The target was the stress-response A/B barrel domain-containing protein from Nitriliruptor sp.

Target sequence: MGIEARRLLVKGGRRAPAPIGPEASRPYPNARAPATGRPGPAGRTDPDPKESDVIWHVVRFDCTEVDEETRQELEASMAALADLDEVAWLRVARDVEEPTITGLLTVFTDVEALTRYRVHPEHLPVVERIKALGIPTVRLDIATDDEPADLP

Starting minibinder: GFREYVTRLADIYRRLKYGEVSDEELRRMERDIEEIKRYAEENPDDDDTYMLYASGILSEELLRRRRQ

Folding the sequences together gives this model.
Amino acid sequence: MGIEARRLLVKGGRRAPAPIGPEASRPYPNARAPATGRPGPAGRTDPDPKESDVIWHVVRFDCTEVDEETRQELEASMAALADLDEVAWLRVARDVEEPTITGLLTVFTDVEALTRYRVHPEHLPVVERIKALGIPTVRLDIATDDEPADLP
Amino acid sequence: GFREYVTRLADIYRRLKYGEVSDEELRRMERDIEEIKRYAEENPDDDDTYMLYASGILSEELLRRRRQ
Repeated sequence: MGIEARRLLVKGGRRAPAPIGPEASRPYPNARAPATGRPGPAGRTDPDPKESDVIWHVVRFDCTEVDEETRQELEASMAALADLDEVAWLRVARDVEEPTITGLLTVFTDVEALTRYRVHPEHLPVVERIKALGIPTVRLDIATDDEPADLP
Repeated sequence: GFREYVTRLADIYRRLKYGEVSDEELRRMERDIEEIKRYAEENPDDDDTYMLYASGILSEELLRRRRQ
């Protein structure tokens, strides 16, 4: 008895209900805590820190083992992601001190936009390319009300 | 494989979003998206196929809007 597609969808609800986003940046408990409940027992009135926030998605790519032509091609494909509806702002640039490090700075208006970006059909080829090249990556996703001055 | 499906899905999405697409092409794209989703369902223990499935759902969403 092999694994069946129907059993995966019906019995493997873990594939259908969860967007891939849970692995991308861990669930964002702060984004949901005040929205889901009545005020707490102490009448806590903390402002919702996420209402005015944008999401900064910052990724460090160690391109040490990547030749320059391939690296430039990859950087161009990252820059093209700026055209996705989900992306409010995007820049690709190299580290000022470590010449083999490429940085990707992306801003999203909310977590839903980040989630859709992660699995976007035009984004996946870039992800697959990075994995195929074996490029070590480190990612930071933060919510803050500091946003670029030229946010469209 | 996975790499091939990623490329096909990206091409489908771009054509749906930016291109002129006939009714016949929409039906072909619908069948292609279903094939990709089925591949992902048959390979459940791979994070990459989970992303591919979710990406297929997004593509299906766009396809439905083009029909309206």

All structures and binding outcomes here were predicted by computer, not measured.

## Design 1

The predicted grip of the L9F/L58D variant on the target loosened greatly, so the starting binder remained the template, the best design so far. Binder Leu9 in helix 1 had only grazed target Pro121, whereas Leu58 in helix 3 had rested against target Arg116, Val119 and Pro121. No reliable pose emerged. Aspartate probably suited this largely nonpolar contact poorly, although Phe9 may have shared the blame.

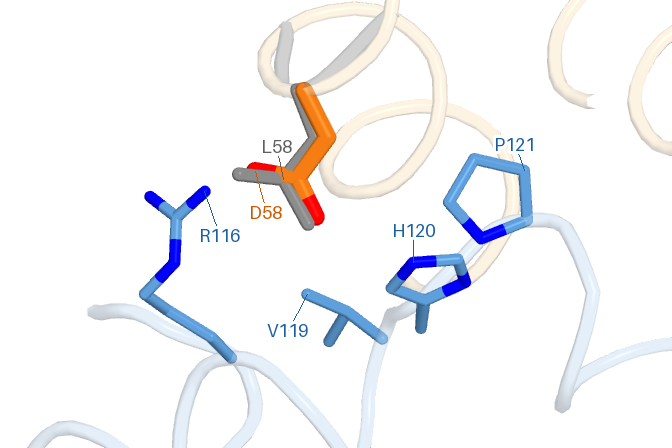
L58D overlaid on the earlier pose, with the old side chain gray, the new one orange, and target Arg116, Val119, His120 and Pro121 blue. Dashes in these pictures mark polar contacts in a single prediction; the discussion ignores those that don't recur across predictions.

## Design 2

Y50I on the binder sent predicted binding far below the template's. Tyr50 in helix 3 had lain against target Ala18 and Ile20, and the variant could not be placed with confidence. The shorter, branched isoleucine perhaps failed to cover the same surface as the ring.

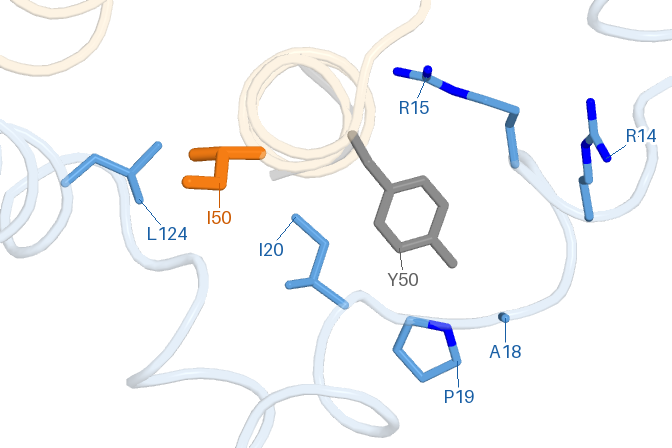
Y50I on the earlier pose, near target Ala18, Pro19 and Ile20.

## Design 3

With P44Q, the modelled binder appeared to hold the target far less tightly. No dependable pose remained, yet Pro44, in a binder loop, had made no lasting target contact. The contacts did not explain the loss.

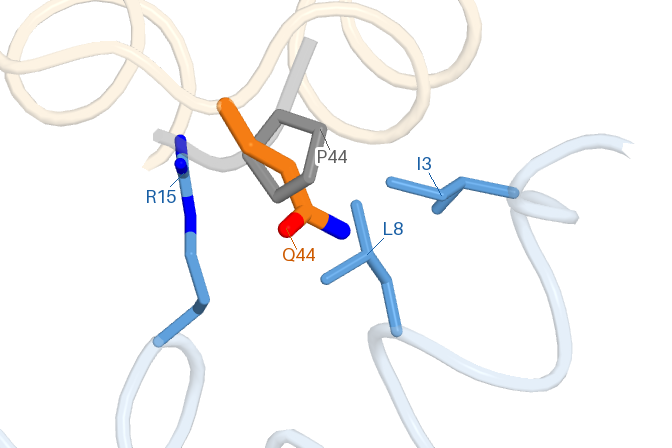
P44Q on the earlier pose, with target Ile3, Leu8 and Arg15.

## Design 4

Judged against the template, L52K greatly diminished predicted binding. Leu52 in binder helix 3 had merely brushed target Leu124, but the variant's placement became uncertain. A charge here may have disrupted hydrophobic packing within the binder or beside the interface.

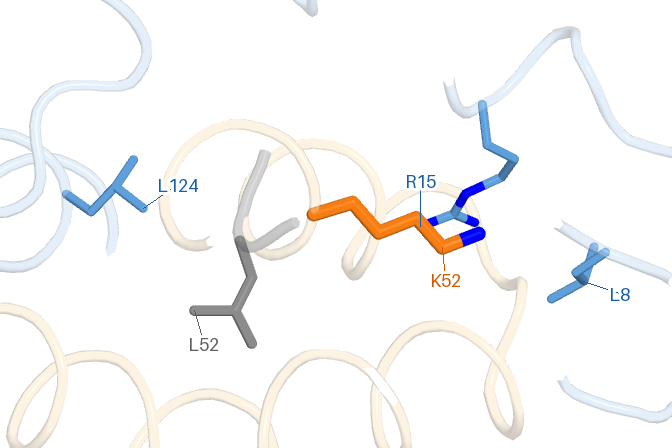
L52K on the earlier pose, with target Leu8, Arg15 and Leu124.

## Design 5

The computed effect of F2H/L58I on binding was unfavorable. In binder helix 1, His2 hydrogen-bonded to target Glu128, where Phe2 had packed. The β-branched Ile58 kept target Pro121 but lost Arg116 and Val119, suggesting a poorer fit.

As the pose moved, binder Arg3 lost its salt bridge to Glu128. Binder Asp47 replaced Asp48 opposite target Lys131 but approached the like-charged Glu128, and binder Tyr50 replaced Met51 against target Leu124. Neither substitution could be blamed alone.

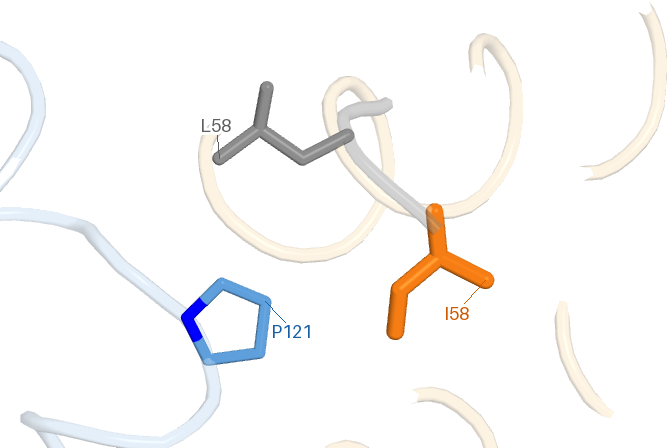
L58I beside target Pro121, with the old binder overlaid on the new pose.

## Design 6

Built from the template, the Y53F variant was predicted to be much the weaker binder and had no credible pose. Tyr53 in binder helix 3 had lacked a stable target contact, leaving the cost of removing its hydroxyl unexplained.

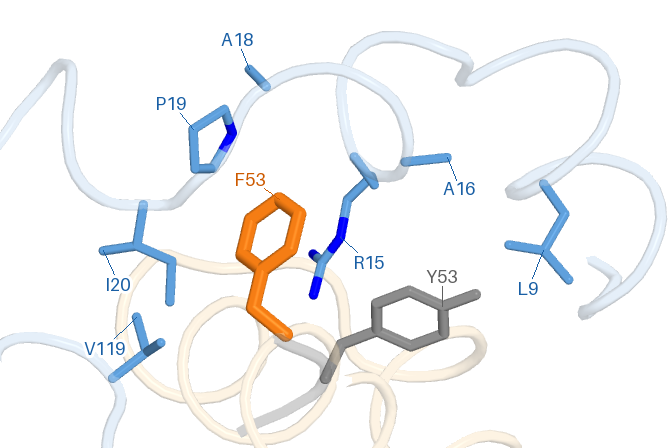
Y53F on the earlier pose, with target Ala18, Ile20 and Val119.

## Design 7

The modelled grip of F2N/A10D/K17D/D46V loosened sharply, leaving no trustworthy pose. Binder Phe2 had leaned on target Glu128 and Ala10 on target Pro125, while Lys17 had paired with target Asp85. Loop residue Asp46 had no regular partner. Lost packing and repulsion from this acidic surface were both plausible causes.

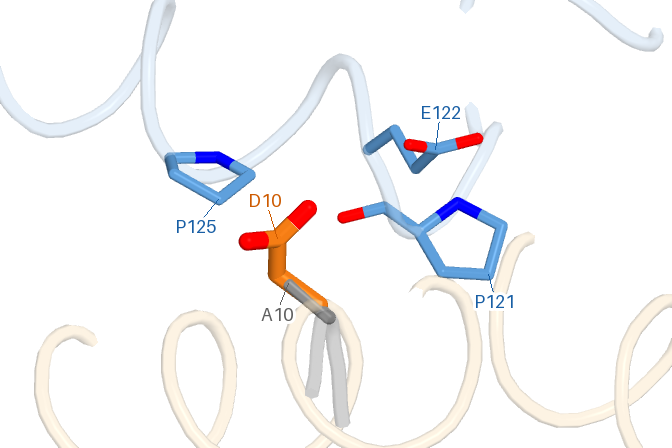
A10D on the earlier pose, near target Pro121, Glu122 and Pro125.

## Design 8

L9Y/A10F brought expected binding down steeply from the template's, and the pose was unresolved. Binder Leu9 had skimmed target Pro121, and Ala10 had sat against Pro125. Two aromatic rings may have crowded helix 1 away from these rigid residues.

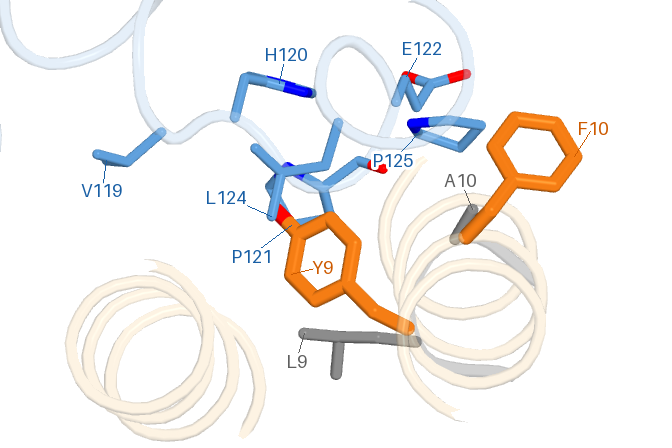
L9Y/A10F on the earlier pose, near target Pro121, Leu124 and Pro125.

## Design 9

With N43Q/P44E/L52V/E61W, the binder was predicted to bind far less tightly and found no convincing pose. Its loop residues Asn43 and Pro44 had no persistent contacts, and Leu52 had scarcely reached target Leu124. Tryptophan could not preserve the salt bridge from binder Glu61 to target Arg116, one possible cause among several.

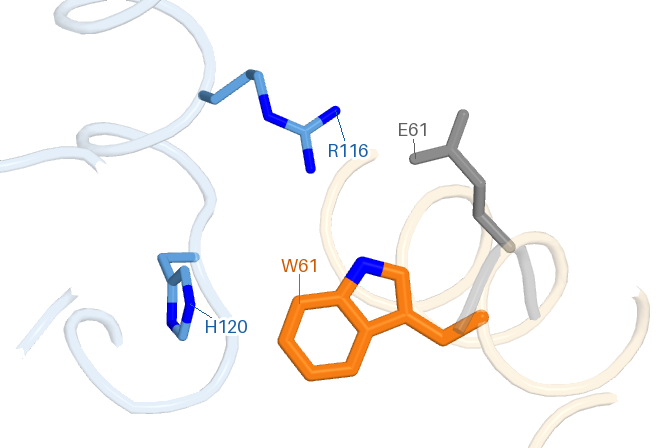
E61W on the earlier pose, beside target Arg116 and His120.

## Design 10

Relative to the template, L52Y/L58H conferred much poorer predicted binding, with no reliable placement. More polar rings replaced the binder leucines that had brushed target Leu124 and covered Arg116, Val119 and Pro121. Either could have spoiled the hydrophobic fit.

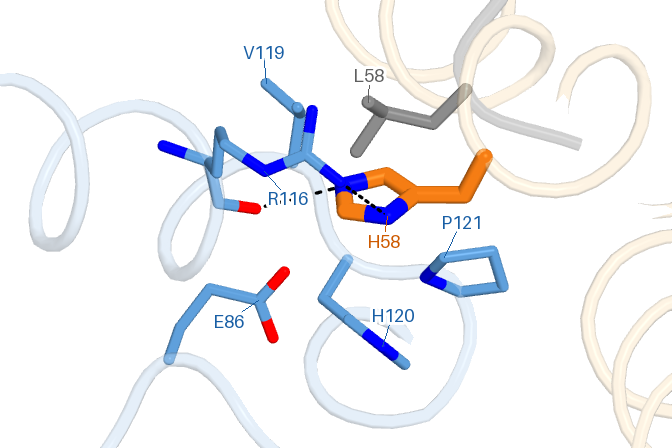
L58H with target Arg116, Val119, His120 and Pro121.

## Design 11

The modelled effect of A40R/L58A was strongly unfavorable, leaving the pose in doubt. Ala40 in binder helix 2 had not engaged the target steadily. Alanine at 58 was the likelier culprit, being probably too short to span target Arg116, Val119 and Pro121, but it was not tested alone.

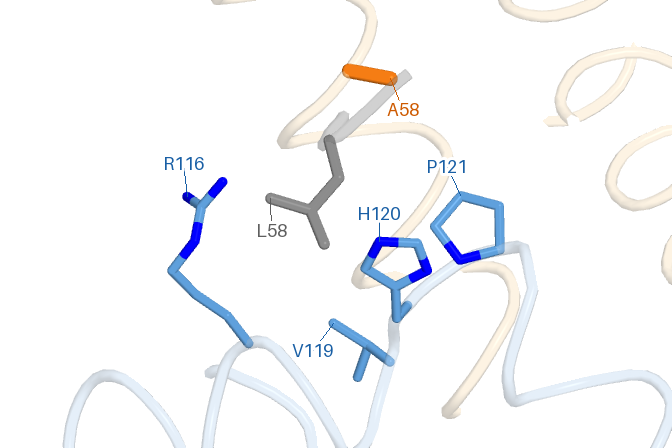
L58A on the earlier pose, near target Arg116, Val119 and Pro121.

## Design 12

The L58M variant was predicted to be the stronger binder and became the template. In a shifted pose, binder Met58 retained target Arg116 and Pro121 and exchanged Val119 for His120. Its flexible, unbranched chain probably followed this surface better while preserving leucine's nonpolar character.

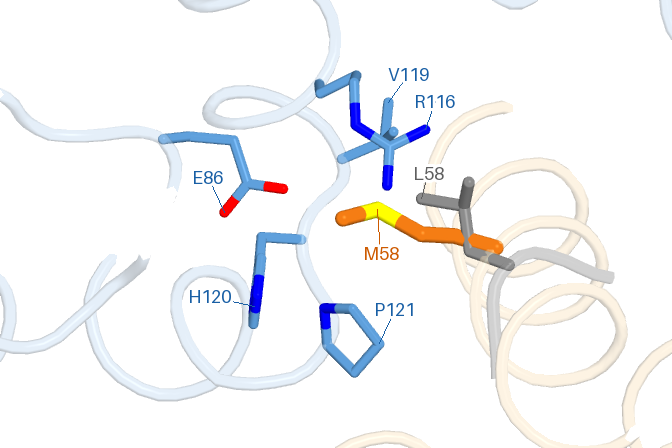
L58M with target Arg116, Val119, His120 and Pro121.

## Design 13

The computed grip of P44T neither tightened nor loosened appreciably, and the template was kept. Neither proline nor threonine in this binder loop held a target contact. The pose nevertheless moved, bringing binder Asp48 near the like-charged target Glu128 and breaking the salt bridge from binder Glu61 to target Arg116. Proline thus seemed dispensable in this template.

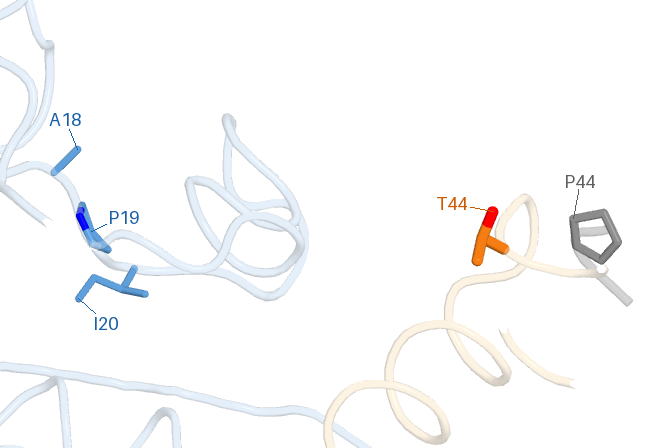
P44T with target Ala18, Pro19 and Ile20.

## Design 14

E4R/M51A raised predicted binding above the template's, and both substitutions were carried forward. Binder position 4 in helix 1 had no stable target contact before or after. Met51 in helix 3 had pressed against target Arg118, Val119 and Leu124, whereas Ala51 only grazed the latter two. The pose shifted, perhaps because less bulk let the helix settle better, although an effect of Arg4 could not be excluded.

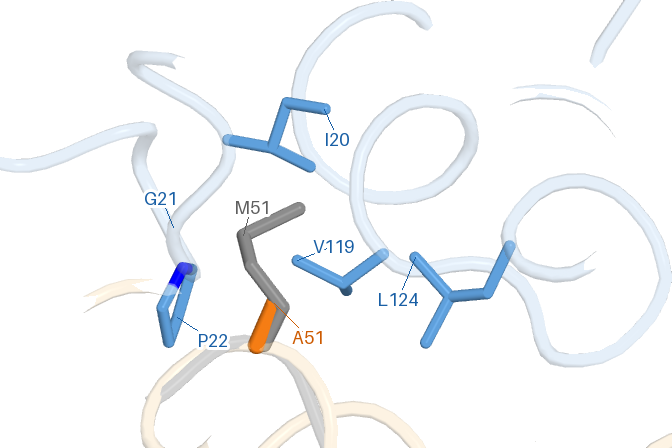
M51A near target Val119 and Leu124, with the old binder overlaid on the new pose.

## Design 15

With A10R/D47E/Y50R/S55A, the modelled binder appeared to bind less tightly. Its Arg10 added target Pro121 and Glu122 to alanine's contact with Pro125, but Glu47 lost the packing and salt bridge that Asp47 had made with target Arg26. Binder position 50 now lacked a lasting contact with either side chain. Ala55 traded serine's hydrogen bond to the target Val119 backbone, and its contact with Leu124, for packing against Pro121. The lost salt bridge or the bulk at position 10 may have outweighed any gains.

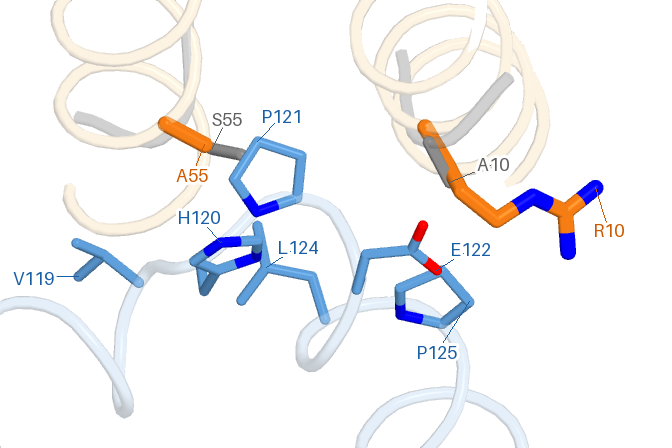
A10R/S55A with target Val119, Pro121, Glu122 and Pro125.

## Design 16

Compared with the template, Y50L/E61A diminished expected binding. Binder position 50 remained without a steady partner, and Ala61 lost glutamate's light contact with target Arg116. Weaker charge attraction may have mattered, but these small changes explained little.

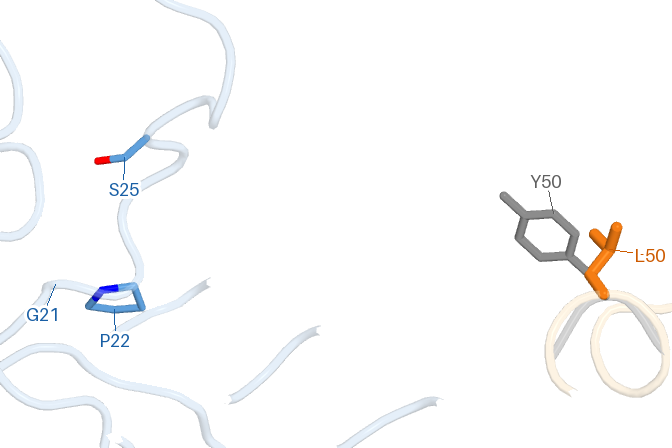
Y50L with target Gly21, Pro22 and Ser25.

## Design 17

The predicted effect of A10L/Y13L/R14D/Y50A was highly unfavorable, and no dependable pose emerged. Binder Tyr50 had been disengaged, but Ala10 had met target Pro125, Tyr13 had covered target His120, Pro121 and Glu122, and Arg14 had rested on Glu122. Removing the Tyr13 ring and placing an acid beside Glu122 plausibly unseated helix 1.

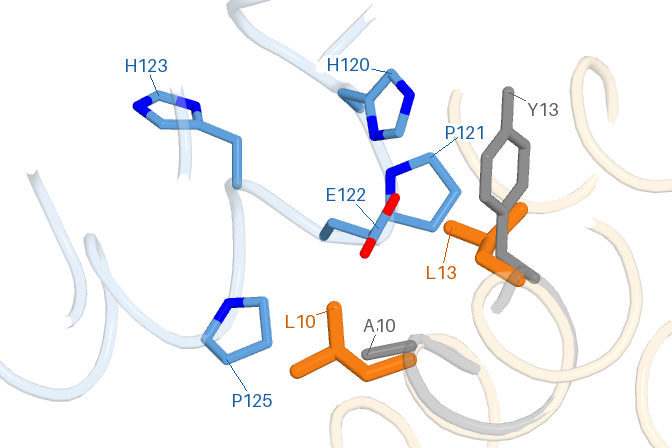
A10L/Y13L on the earlier pose, near target His120, Pro121, Glu122 and Pro125.

## Design 18

Made from the template, the F2Y/T7F/Y50R/S55A variant was the stronger binder in the prediction, and all four substitutions were kept. Binder Tyr2 preserved the packing against target Glu128, while Phe7 reached target Pro125, which threonine had not engaged. Binder Arg50 found no lasting partner, and Ala55 again exchanged target Val119 and Leu124 for Pro121. Aromatic rings pack well against proline, and Y50R/S55A had also appeared in the unfavorable design 15, so Phe7 was a plausible, though unisolated, source of the gain.

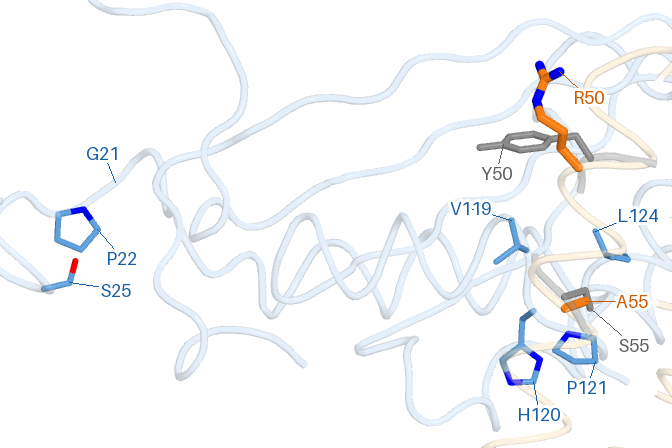
Y50R/S55A with target Pro22, Val119, Pro121 and Leu124.

## What the predictions favored

Design 18 was the best overall, carrying F2Y/E4R/T7F/Y50R/M51A/S55A/L58M. It was predicted to bind far better than the starting binder, with a confidently modelled interface.

Final sequence: GYRRYVFRLADIYRRLKYGEVSDEELRRMERDIEEIKRYAEENPDDDDTRALYAAGIMSEELLRRRRQ

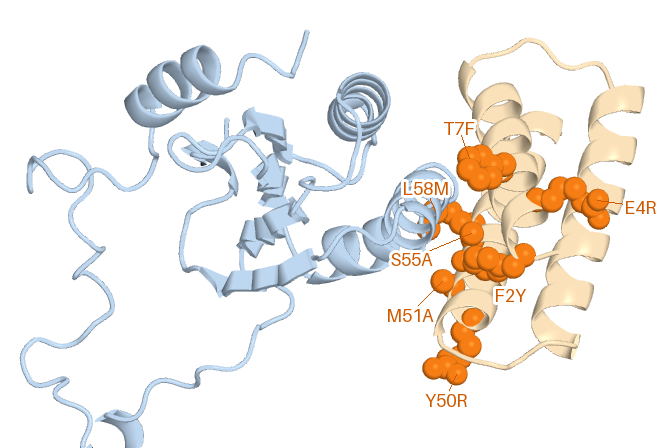
The final complex, with the target pale blue, the binder pale orange and the substituted side chains as orange spheres.

The predictions favored a largely nonpolar face against the target stretch from Arg116 to Lys131. In binder helix 1, this meant aromatic Tyr2 on Glu128, hydrophobic Val6, Phe7 and small Ala10 around Pro125, and Tyr13 covering Pro121 and Glu122 while hydrogen-bonding to His120. Helix 3 fared best with alanines at 51, 54 and 55 and flexible Met58, which finally spanned target Arg116, Val119, His120 and Pro121. Salt bridges flanked this face, joining binder Arg3, Asp48 and Glu61 to target Glu128, Lys131 and Arg116, respectively.

The predictions disfavored lysine at binder position 52 and phenylalanine at 53. On the weaker evidence of combined substitutions, they also argued against short, polar or β-branched residues at 58, bulk at 10, acids at 10, 14 or 17, and the loss of Tyr13 or Glu61.